Mutating a nanobody against an Acidobacteriota phosphoesterase

The target is a phosphoesterase from an Acidobacteriota bacterium: MLIGVLSDSHGRLEPLAEAAEVFSSRGVHTLIHCGDITTPEVVEALGNFEVHWVFGNCDWDEDPLRAAMSRHGHTCHGVRGELDVVGRRLGFTHGHRYELFQTMVTSGEYDVVFHGHTHIRRDEVEHGTRVICPGALHHAEPPGCLVLTVPELKAEWVDLVG

The starting nanobody, numbered sequentially like the target: QVQLVESGGGLVQTGGSLRLSCAASGRTSSIIQMGWFRQAPGKEREFVSSIYWYTGRTFYANSVKGRFTISRDNAKNTVYLQMNSLKAEDTAVYYCAATPAVLLNPDLPEQYNYWGQGTQVTVSS

Predicted starting complex, target first:
């Protein structure tokens, strides 16, 4: 099963559409977005995917975002998201709430914890838990996203032209 | 709101060519994908072609592959449909459509949010 992971769209529709085209062309249908969505147009652009969202520090006006997510049957996880996919437990949060992030990483509850916020790709072990940041769609060199193969948990990075 | 206006339809002989245009106006910054559909009398609206606005990736119905070419001009907020080697079965009203979403199934008319009024294409012998 393939999962697309992206973050930090910040309302930028061009890199978002590019990422979504890559996901579509690879047969990715389920997405995790790690926050800093900013505008409901980002949600609309991903409306045909099965999307799991968390909020970031730039998502202070949540009502229009929640309305768009609900309209498309997406799942809003608030600040902490969890998925069980083919026996793998995936946690995700934006990462701006440091104590929450540390709680998730140290809990032993997850095979992988995804985060955003830093705009920097990451794949390392922290406190015995694998931690992955997909990078960002905005203010990143290059802008990018991730395709995860489950249950193998194989991560493939995707560079976007932007 | 986005408004779509088609032009370029008309009467053409079998084997001929036409170029359709669709100009978008209004809140065009939200457009992610545009396409062409057609409807012959007594038939359902069918997919012709689609294009991703930002990346330019194209899709075609099997019945038009190799004969029709979709393109876009982002500066003019316009998509074009170049129709070559026209056949009698291409006779229809051609509709421009647009959506603020990346489509997994671009051939489904219900996935498009904005529609033009249509332009008639008639192919005669």
């Amino acid at each position: 099963m393939l999962i697309g992971v992206l973050s930090d769209s910040h309302g930028r529709l061009e890199p978002l559409a590019e990422a979504a085209e890559v996901f579509s062309s690879r047969g990715v249908h389920t997405l995790i977005h790690c926050g800093d969505i900013t505008t409901p147009e980002v949600v609309e652009a991903l409306g045909n995917f099965e999307v799991h969202w968390v909020f970031g520090n730039c998502d202070w006006d949540e009502d229009p975002l929640r309305a768009a997510m609900s309209r498309h049957g997406h799942t809003c996880h608030g600040v902490r998201g969890e998925l069980d996919v083919v026996g793998r437990r995936l946690g995700f949060t934006h990462g701006h709430r440091y104590e929450l992030f540390q709680t998730m990483v140290t809990s032993g509850e997850y095979d992988v914890v995804f985060h955003g916020h830093t705009h920097i790709r990451r794949d390392e072990v922290e406190h015995g838990t694998r931690v992955i940041c997909p990078g960002a769609l905005h203010h990143a060199e290059p802008p990018g996203c991730l395709v995860l193969t489950v249950p193998e948990l194989k991560a493939e990075w995707v560079d976007l032209v932007g | 709101q986005v408004q779509l206006v088609e032009s370029g339809g008309g009467l053409v002989q079998t084997g001929g060519s036409l170029r359709l245009s669709c100009a978008a106006s209004g809140r065009t910054s939200s457009i992610i994908q545009m396409g062409w559909f057609r409807q012959a009398p007594g038939k359902e609206r069918e997919f012709v072609s689609s294009i991703y606005w930002y990346t330019g990736r194209t899709f075609y119905a099997n019945s038009v592959k190799g004969r029709f070419t979709i393109s876009r001009d982002n500066a003019k907020n316009t998509v074009y449909l170049q129709m070559n080697s026209l056949k009698a079965e291409d006779t229809a009203v051609y509709y421009c459509a647009a959506t603020p979403a990346v489509l997994l199934n671009p051939d489904l008319p219900e996935q498009y949010n904005y529609w033009g009024q249509g332009t008639q294409v008639t192919v005669s012998s």

All structures and outcomes described here are computed predictions that have not been verified by measurement.

1. If S30N is made, the variant is predicted to match the parent sequence as a binder. In the binder's CDR1 loop, S30 only grazes target L13, and the asparagine only grazes target E41. Neither makes a substantial contact, which may explain the tie. S30 stays.

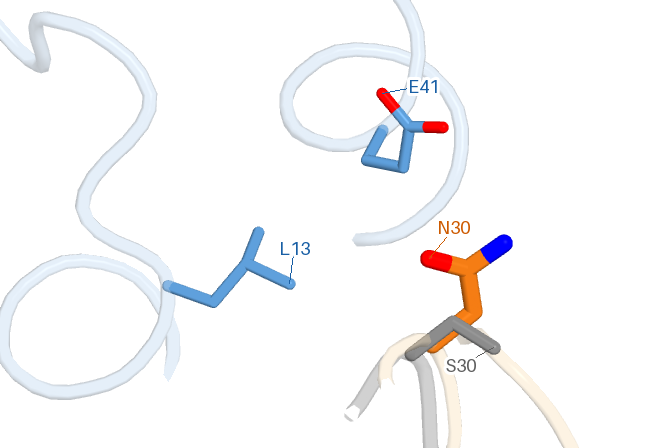
S30N, with the old side chain in gray, the new one in orange, and target L13 and E41 in blue. These views use one predicted model apiece and draw its polar contacts as dashes; the discussion ignores those that don't recur across predictions.

2. The variant carrying S30T and P100R, modelled with the target, appears to be a stronger binder. T30 brushes target L13 and E41. In CDR3, P100 made only slight contact with target E44 and A45, whereas the positively charged R100 forms a salt bridge with E44. Because the mutations arrive together, neither can be credited alone. Both enter the parent sequence.

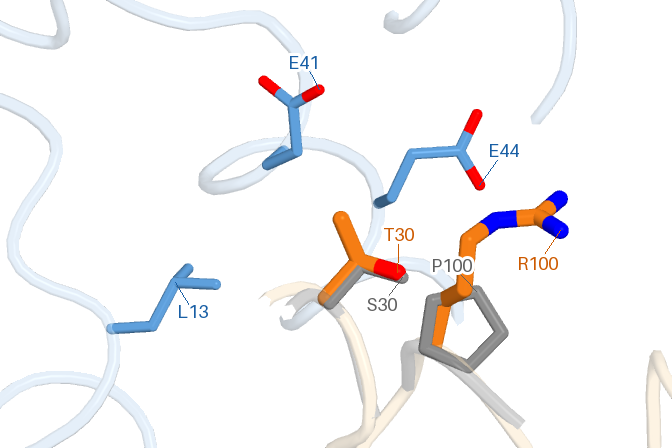
S30T and P100R, with target L13, E41 and E44.

3. I32A probably leaves the nanobody binding less tightly, according to the model. I32 in CDR1 rests against a hydrophobic patch of target L13, A17 and A45, while the shorter alanine hardly reaches A17 and E21. The surrounding contacts rearrange: some are gained, but the salt bridge from binder R27 to target E41 is among those lost. The patch seems to need a larger side chain, and I32 is kept.

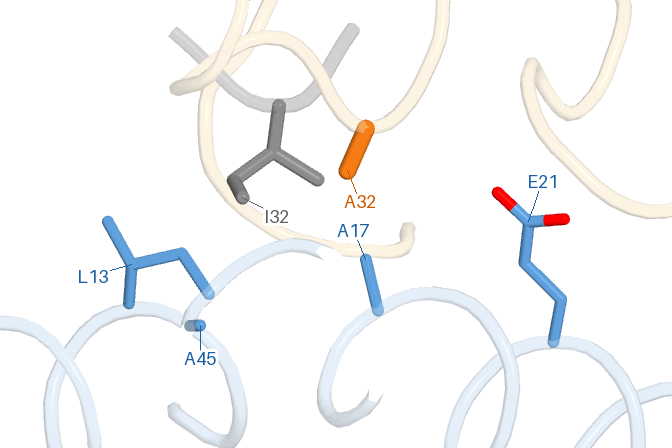
I32A, with target L13, A17, E21 and A45.

4. Set against the parent sequence, V102Q is predicted to underperform by a wide margin. V102 in CDR3 packs against target A20 and F49, and its backbone hydrogen bonds to target A45 and N48. With glutamine, no reliable binding arrangement emerges. A longer, polar side chain plausibly fits this nonpolar site poorly, and valine stays.

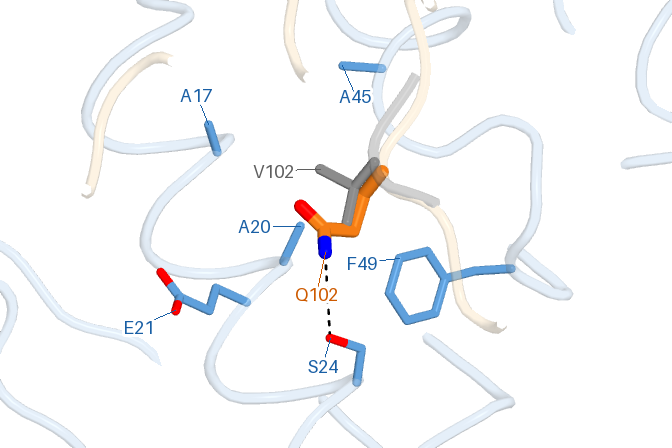
V102Q, with target A17, A20, E21, S24, A45 and F49.

5. With S29A, computed binding comes out about equal to that of the parent sequence. Serine and alanine at this CDR1 position both make only glancing contact with target L13, so the hydroxyl appears to contribute little. The mutation is not carried forward.

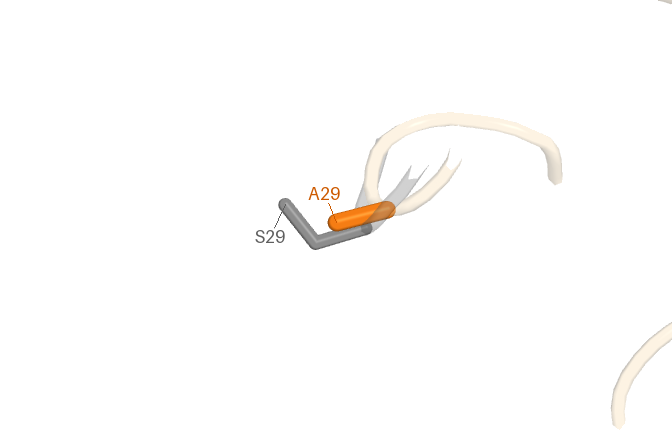
S29A, with no target residue near enough to be drawn.

6. If R57D is introduced, the parent sequence is expected to remain the better binder. R57 in CDR2 lies against target E21. Aspartate keeps that contact but puts one negative charge beside another, and repulsion is the likely cost. R57 is retained.

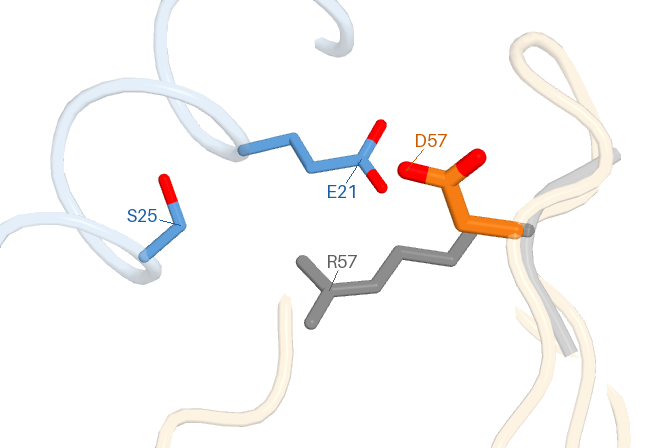
R57D, with target E21 and S25.

7. The V102S variant, modelled in the complex, appears to be a much weaker binder. Serine preserves the backbone hydrogen bonds to target A45 and N48 but loses the packing against A20 and F49. A new contact between binder Y54 and target A17 does not compensate. This suggests that the nonpolar side chain matters in its own right, and V102 stays.

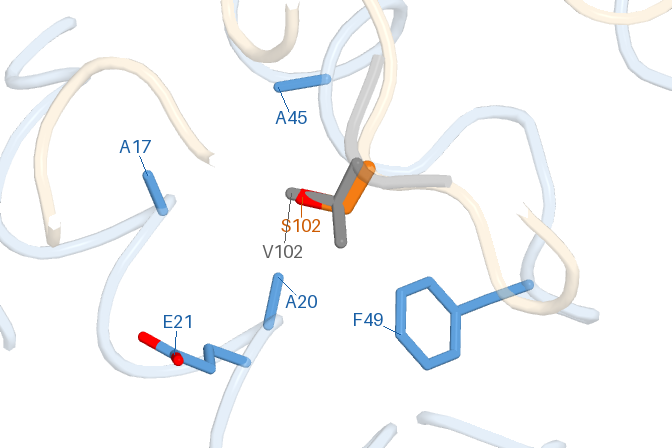
V102S, with target A17, A20, E21, A45 and F49.

8. R100I is predicted to leave the nanobody binding about as tightly as before. The salt bridge to target E44 disappears, and isoleucine only skims E44 and A45. The bridge therefore seems dispensable, and the gain in variant 2 may owe more to removing proline or adding T30. The parent sequence keeps R100.

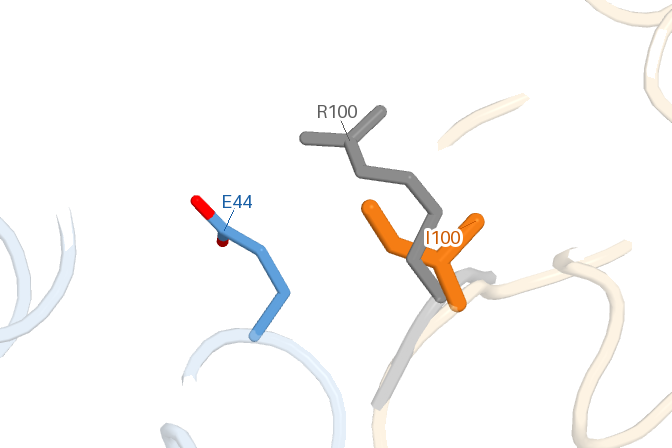
R100I, with target E44.

9. Compared with the parent sequence, I32M performs better in the model. Methionine covers the same target residues as isoleucine: L13, A17 and A45. Nearby, binder Y52 gains a hydrogen bond to target S24, and binder Y54 and V102 gain packing against target A17, although V102 loses its backbone bond to target N48. The flexible, unbranched side chain may let its neighbours settle more favorably. M32 is carried forward.

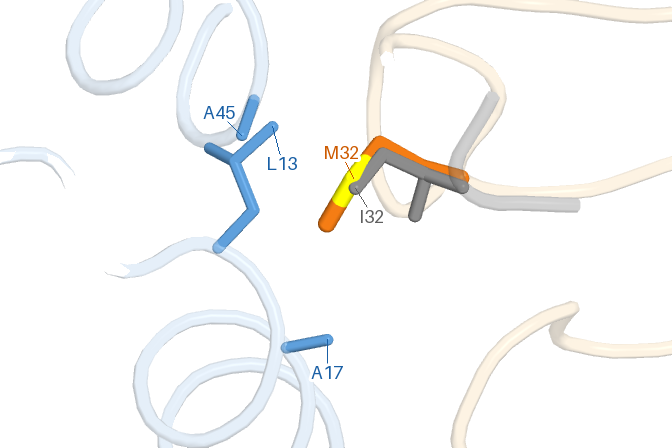
I32M, with target L13, A17 and A45.

10. With V102E, predicted binding comes out far weaker than for the parent sequence. Valine sits against target A17 and A20 and shares a backbone hydrogen bond with target A45. The glutamate variant cannot be placed on the target with any certainty. Burying a charge among alanines on an already acidic surface is probably costly, and the mutation is dropped.

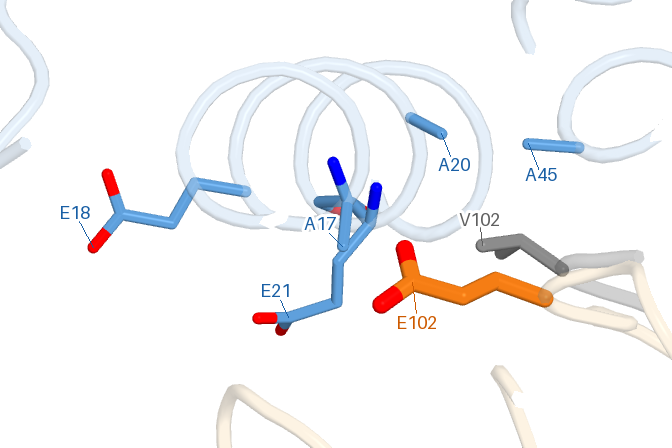
V102E laid onto the pose of the parent sequence, with target A17, E18, A20, E21 and A45.

11. If A101G and L108R are made together, the parent sequence is predicted to be the better binder. Glycine, like alanine, lightly touches target E44 and A45, and it also brushes N48. Neither residue at binder position 108 holds a consistent contact. Binder V102 trades its packing on target A17 for a backbone bond to N48, while binder L104 loses its own backbone bond to that residue. Glycine may loosen CDR3, but the two effects cannot be separated, and neither mutation is kept.

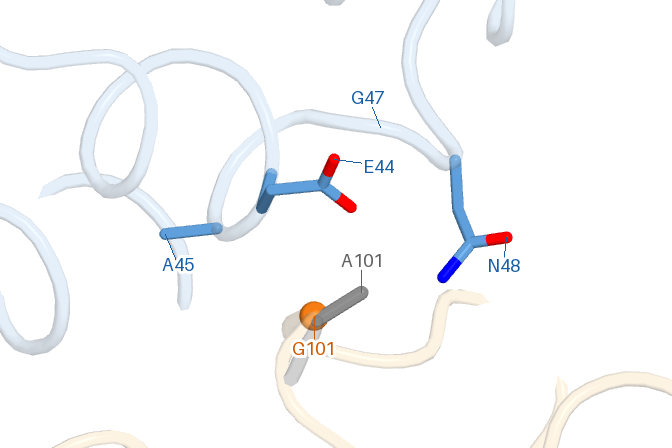
A101G, with target E44, A45, G47 and N48.

12. Modelled with the target, the L103D variant looks a much weaker binder. L103 in CDR3 only grazes target S24 and N48. Aspartate packs more closely against N48, yet binder Y52 loses its hydrogen bond to target S24, and binder L104 loses both its contact with target H29 and its backbone bond to N48. Leucine may help to position the loop despite making little direct contact, and it stays.

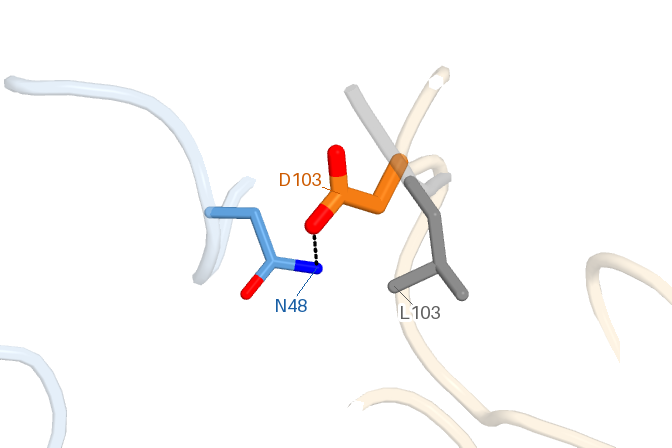
L103D, with target N48.

13. Y52R probably leaves the nanobody binding more tightly, the model suggests. At this CDR2 position, arginine preserves tyrosine's packing against target E21 and its hydrogen bond to target S24, and adds a salt bridge to E21. The complementary charge apparently outweighs the lost contacts of binder V102 with target A17 and binder L104 with target H29. R52 joins the parent sequence.

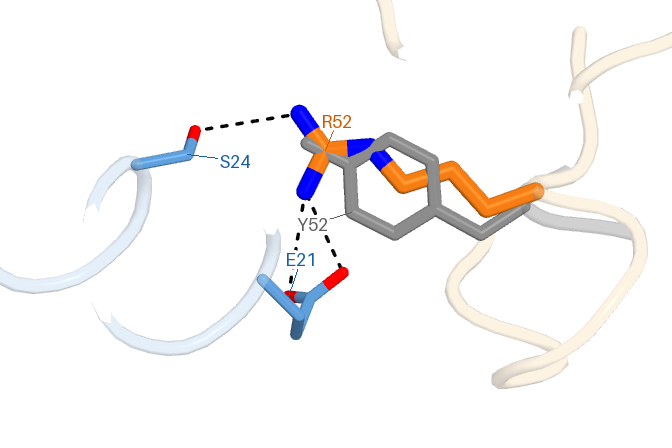
Y52R, with target E21 and S24.

14. Against the parent sequence, T55R is predicted to underperform. T55 in CDR2 fits against target E18 and E21 and hydrogen bonds to E21. Arginine exchanges these contacts for a salt bridge to E18 and a hydrogen bond to the backbone of target G162, while binder V102 regains target A17. The close fit of threonine seems worth more than an extra charge pair, so T55 stays.

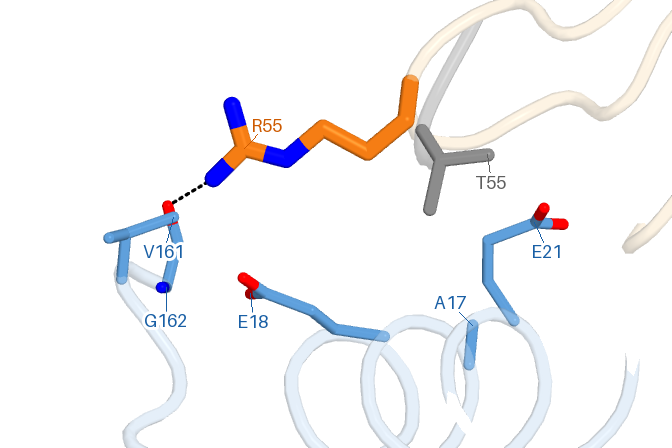
T55R, with target A17, E18, E21, V161 and G162.

15. With Q111V, computed binding comes out weaker than for the parent sequence. Q111 in CDR3 hydrogen bonds to target N48, whereas the shorter, nonpolar valine makes no lasting contact. The missing bond is the simplest explanation, and Q111 is retained.

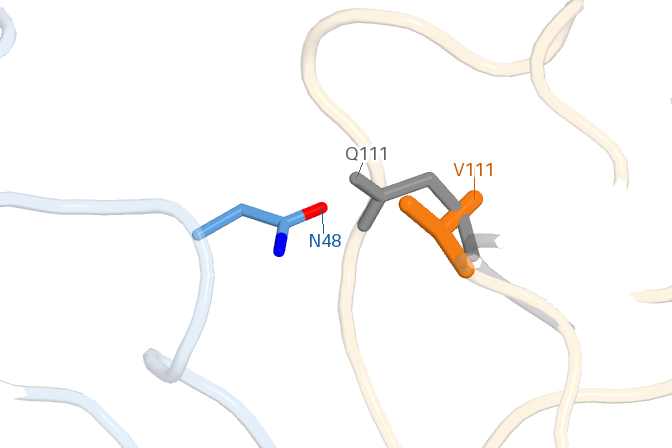
Q111V, with target N48.

16. If V102A is made, the parent sequence is expected to be the better binder by far. Alanine keeps the backbone bond to target A45 but no longer packs against A20, and binder T55 loses its hydrogen bond to target E21. Nonpolar character alone thus seems insufficient: as serine also suggested, the site needs the bulk of valine. V102 stays.

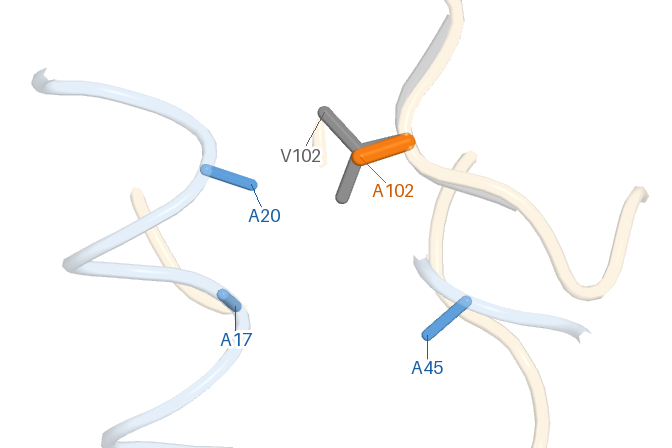
V102A, with target A17, A20 and A45.

17. The variant combining T55R and A101L, as modelled, appears to bind much more weakly. R55 lies against target E18 and E21 without threonine's hydrogen bond, and L101 presses on target G47, where alanine had only brushed E44 and A45. Hydrogen bonds from binder R52 to target S24 and from the binder L104 backbone to target N48 are lost. The drop exceeds that for T55R alone, suggesting that the bulky leucine adds harm in this pairing. Neither mutation is kept.

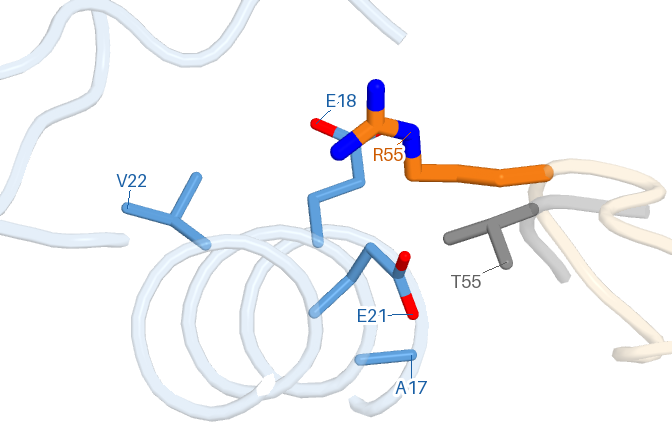
T55R, with target A17, E18, E21 and V22.

18. R57L is predicted to leave the nanobody binding far less tightly. In the current parent sequence, R57 both packs against target E21 and forms a salt bridge with it. Leucine retains only the packing. Together with R57D, this points to a need for positive charge here, and R57 stays.

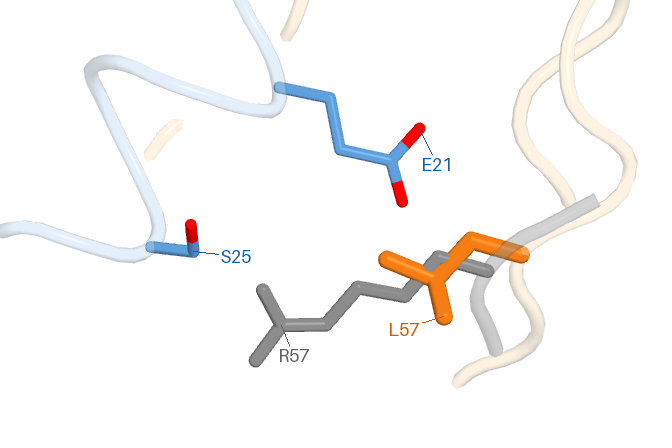
R57L, with target E21 and S25.

The best design overall is variant 13, which carries S30T, I32M, Y52R and P100R. It is predicted to bind far better than the starting nanobody, and its interface is modelled with confidence.

Its sequence is: QVQLVESGGGLVQTGGSLRLSCAASGRTSTIMQMGWFRQAPGKEREFVSSIRWYTGRTFYANSVKGRFTISRDNAKNTVYLQMNSLKAEDTAVYYCAATRAVLLNPDLPEQYNYWGQGTQVTVSS

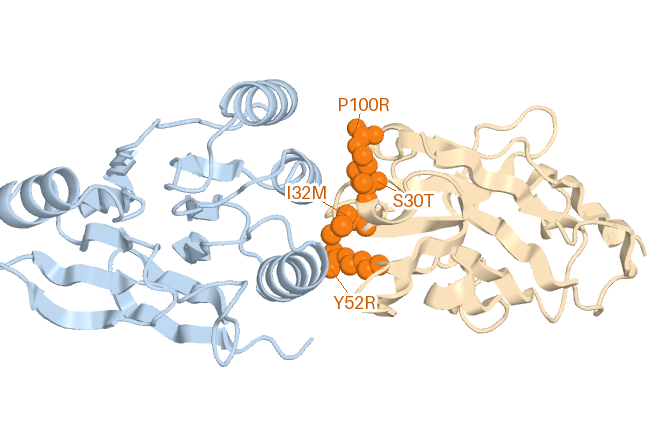
The whole final complex, with the target in pale blue, the binder in pale orange, and the side chains that differ from the start as orange spheres.

Against this target, the predictions favor a binder that covers the nonpolar helical patch and meets the neighbouring glutamates with well-placed polar groups. Binder position 102 prefers valine against target A20, since smaller, polar and acidic replacements all fare far worse. Position 32 prefers a sizeable hydrophobic side chain over target L13, A17 and A45, with methionine the best of those tried. Binder Y54 and L104 supply further packing and R27 pairs with target E41, although none of these was mutated.

Around target E21, the predictions favor arginine at binder positions 52 and 57 and the compact, hydrogen-bonding threonine at 55. In CDR3, they favor glutamine at 111 to reach target N48, leucine at 103 and, less certainly, alanine at 101. Binder positions 29, 30 and 100 appear more tolerant. The changes to avoid are acidic residues at binder positions 57, 102 and 103, smaller side chains at 32 and 102, and a salt bridge gained at the expense of an existing close fit.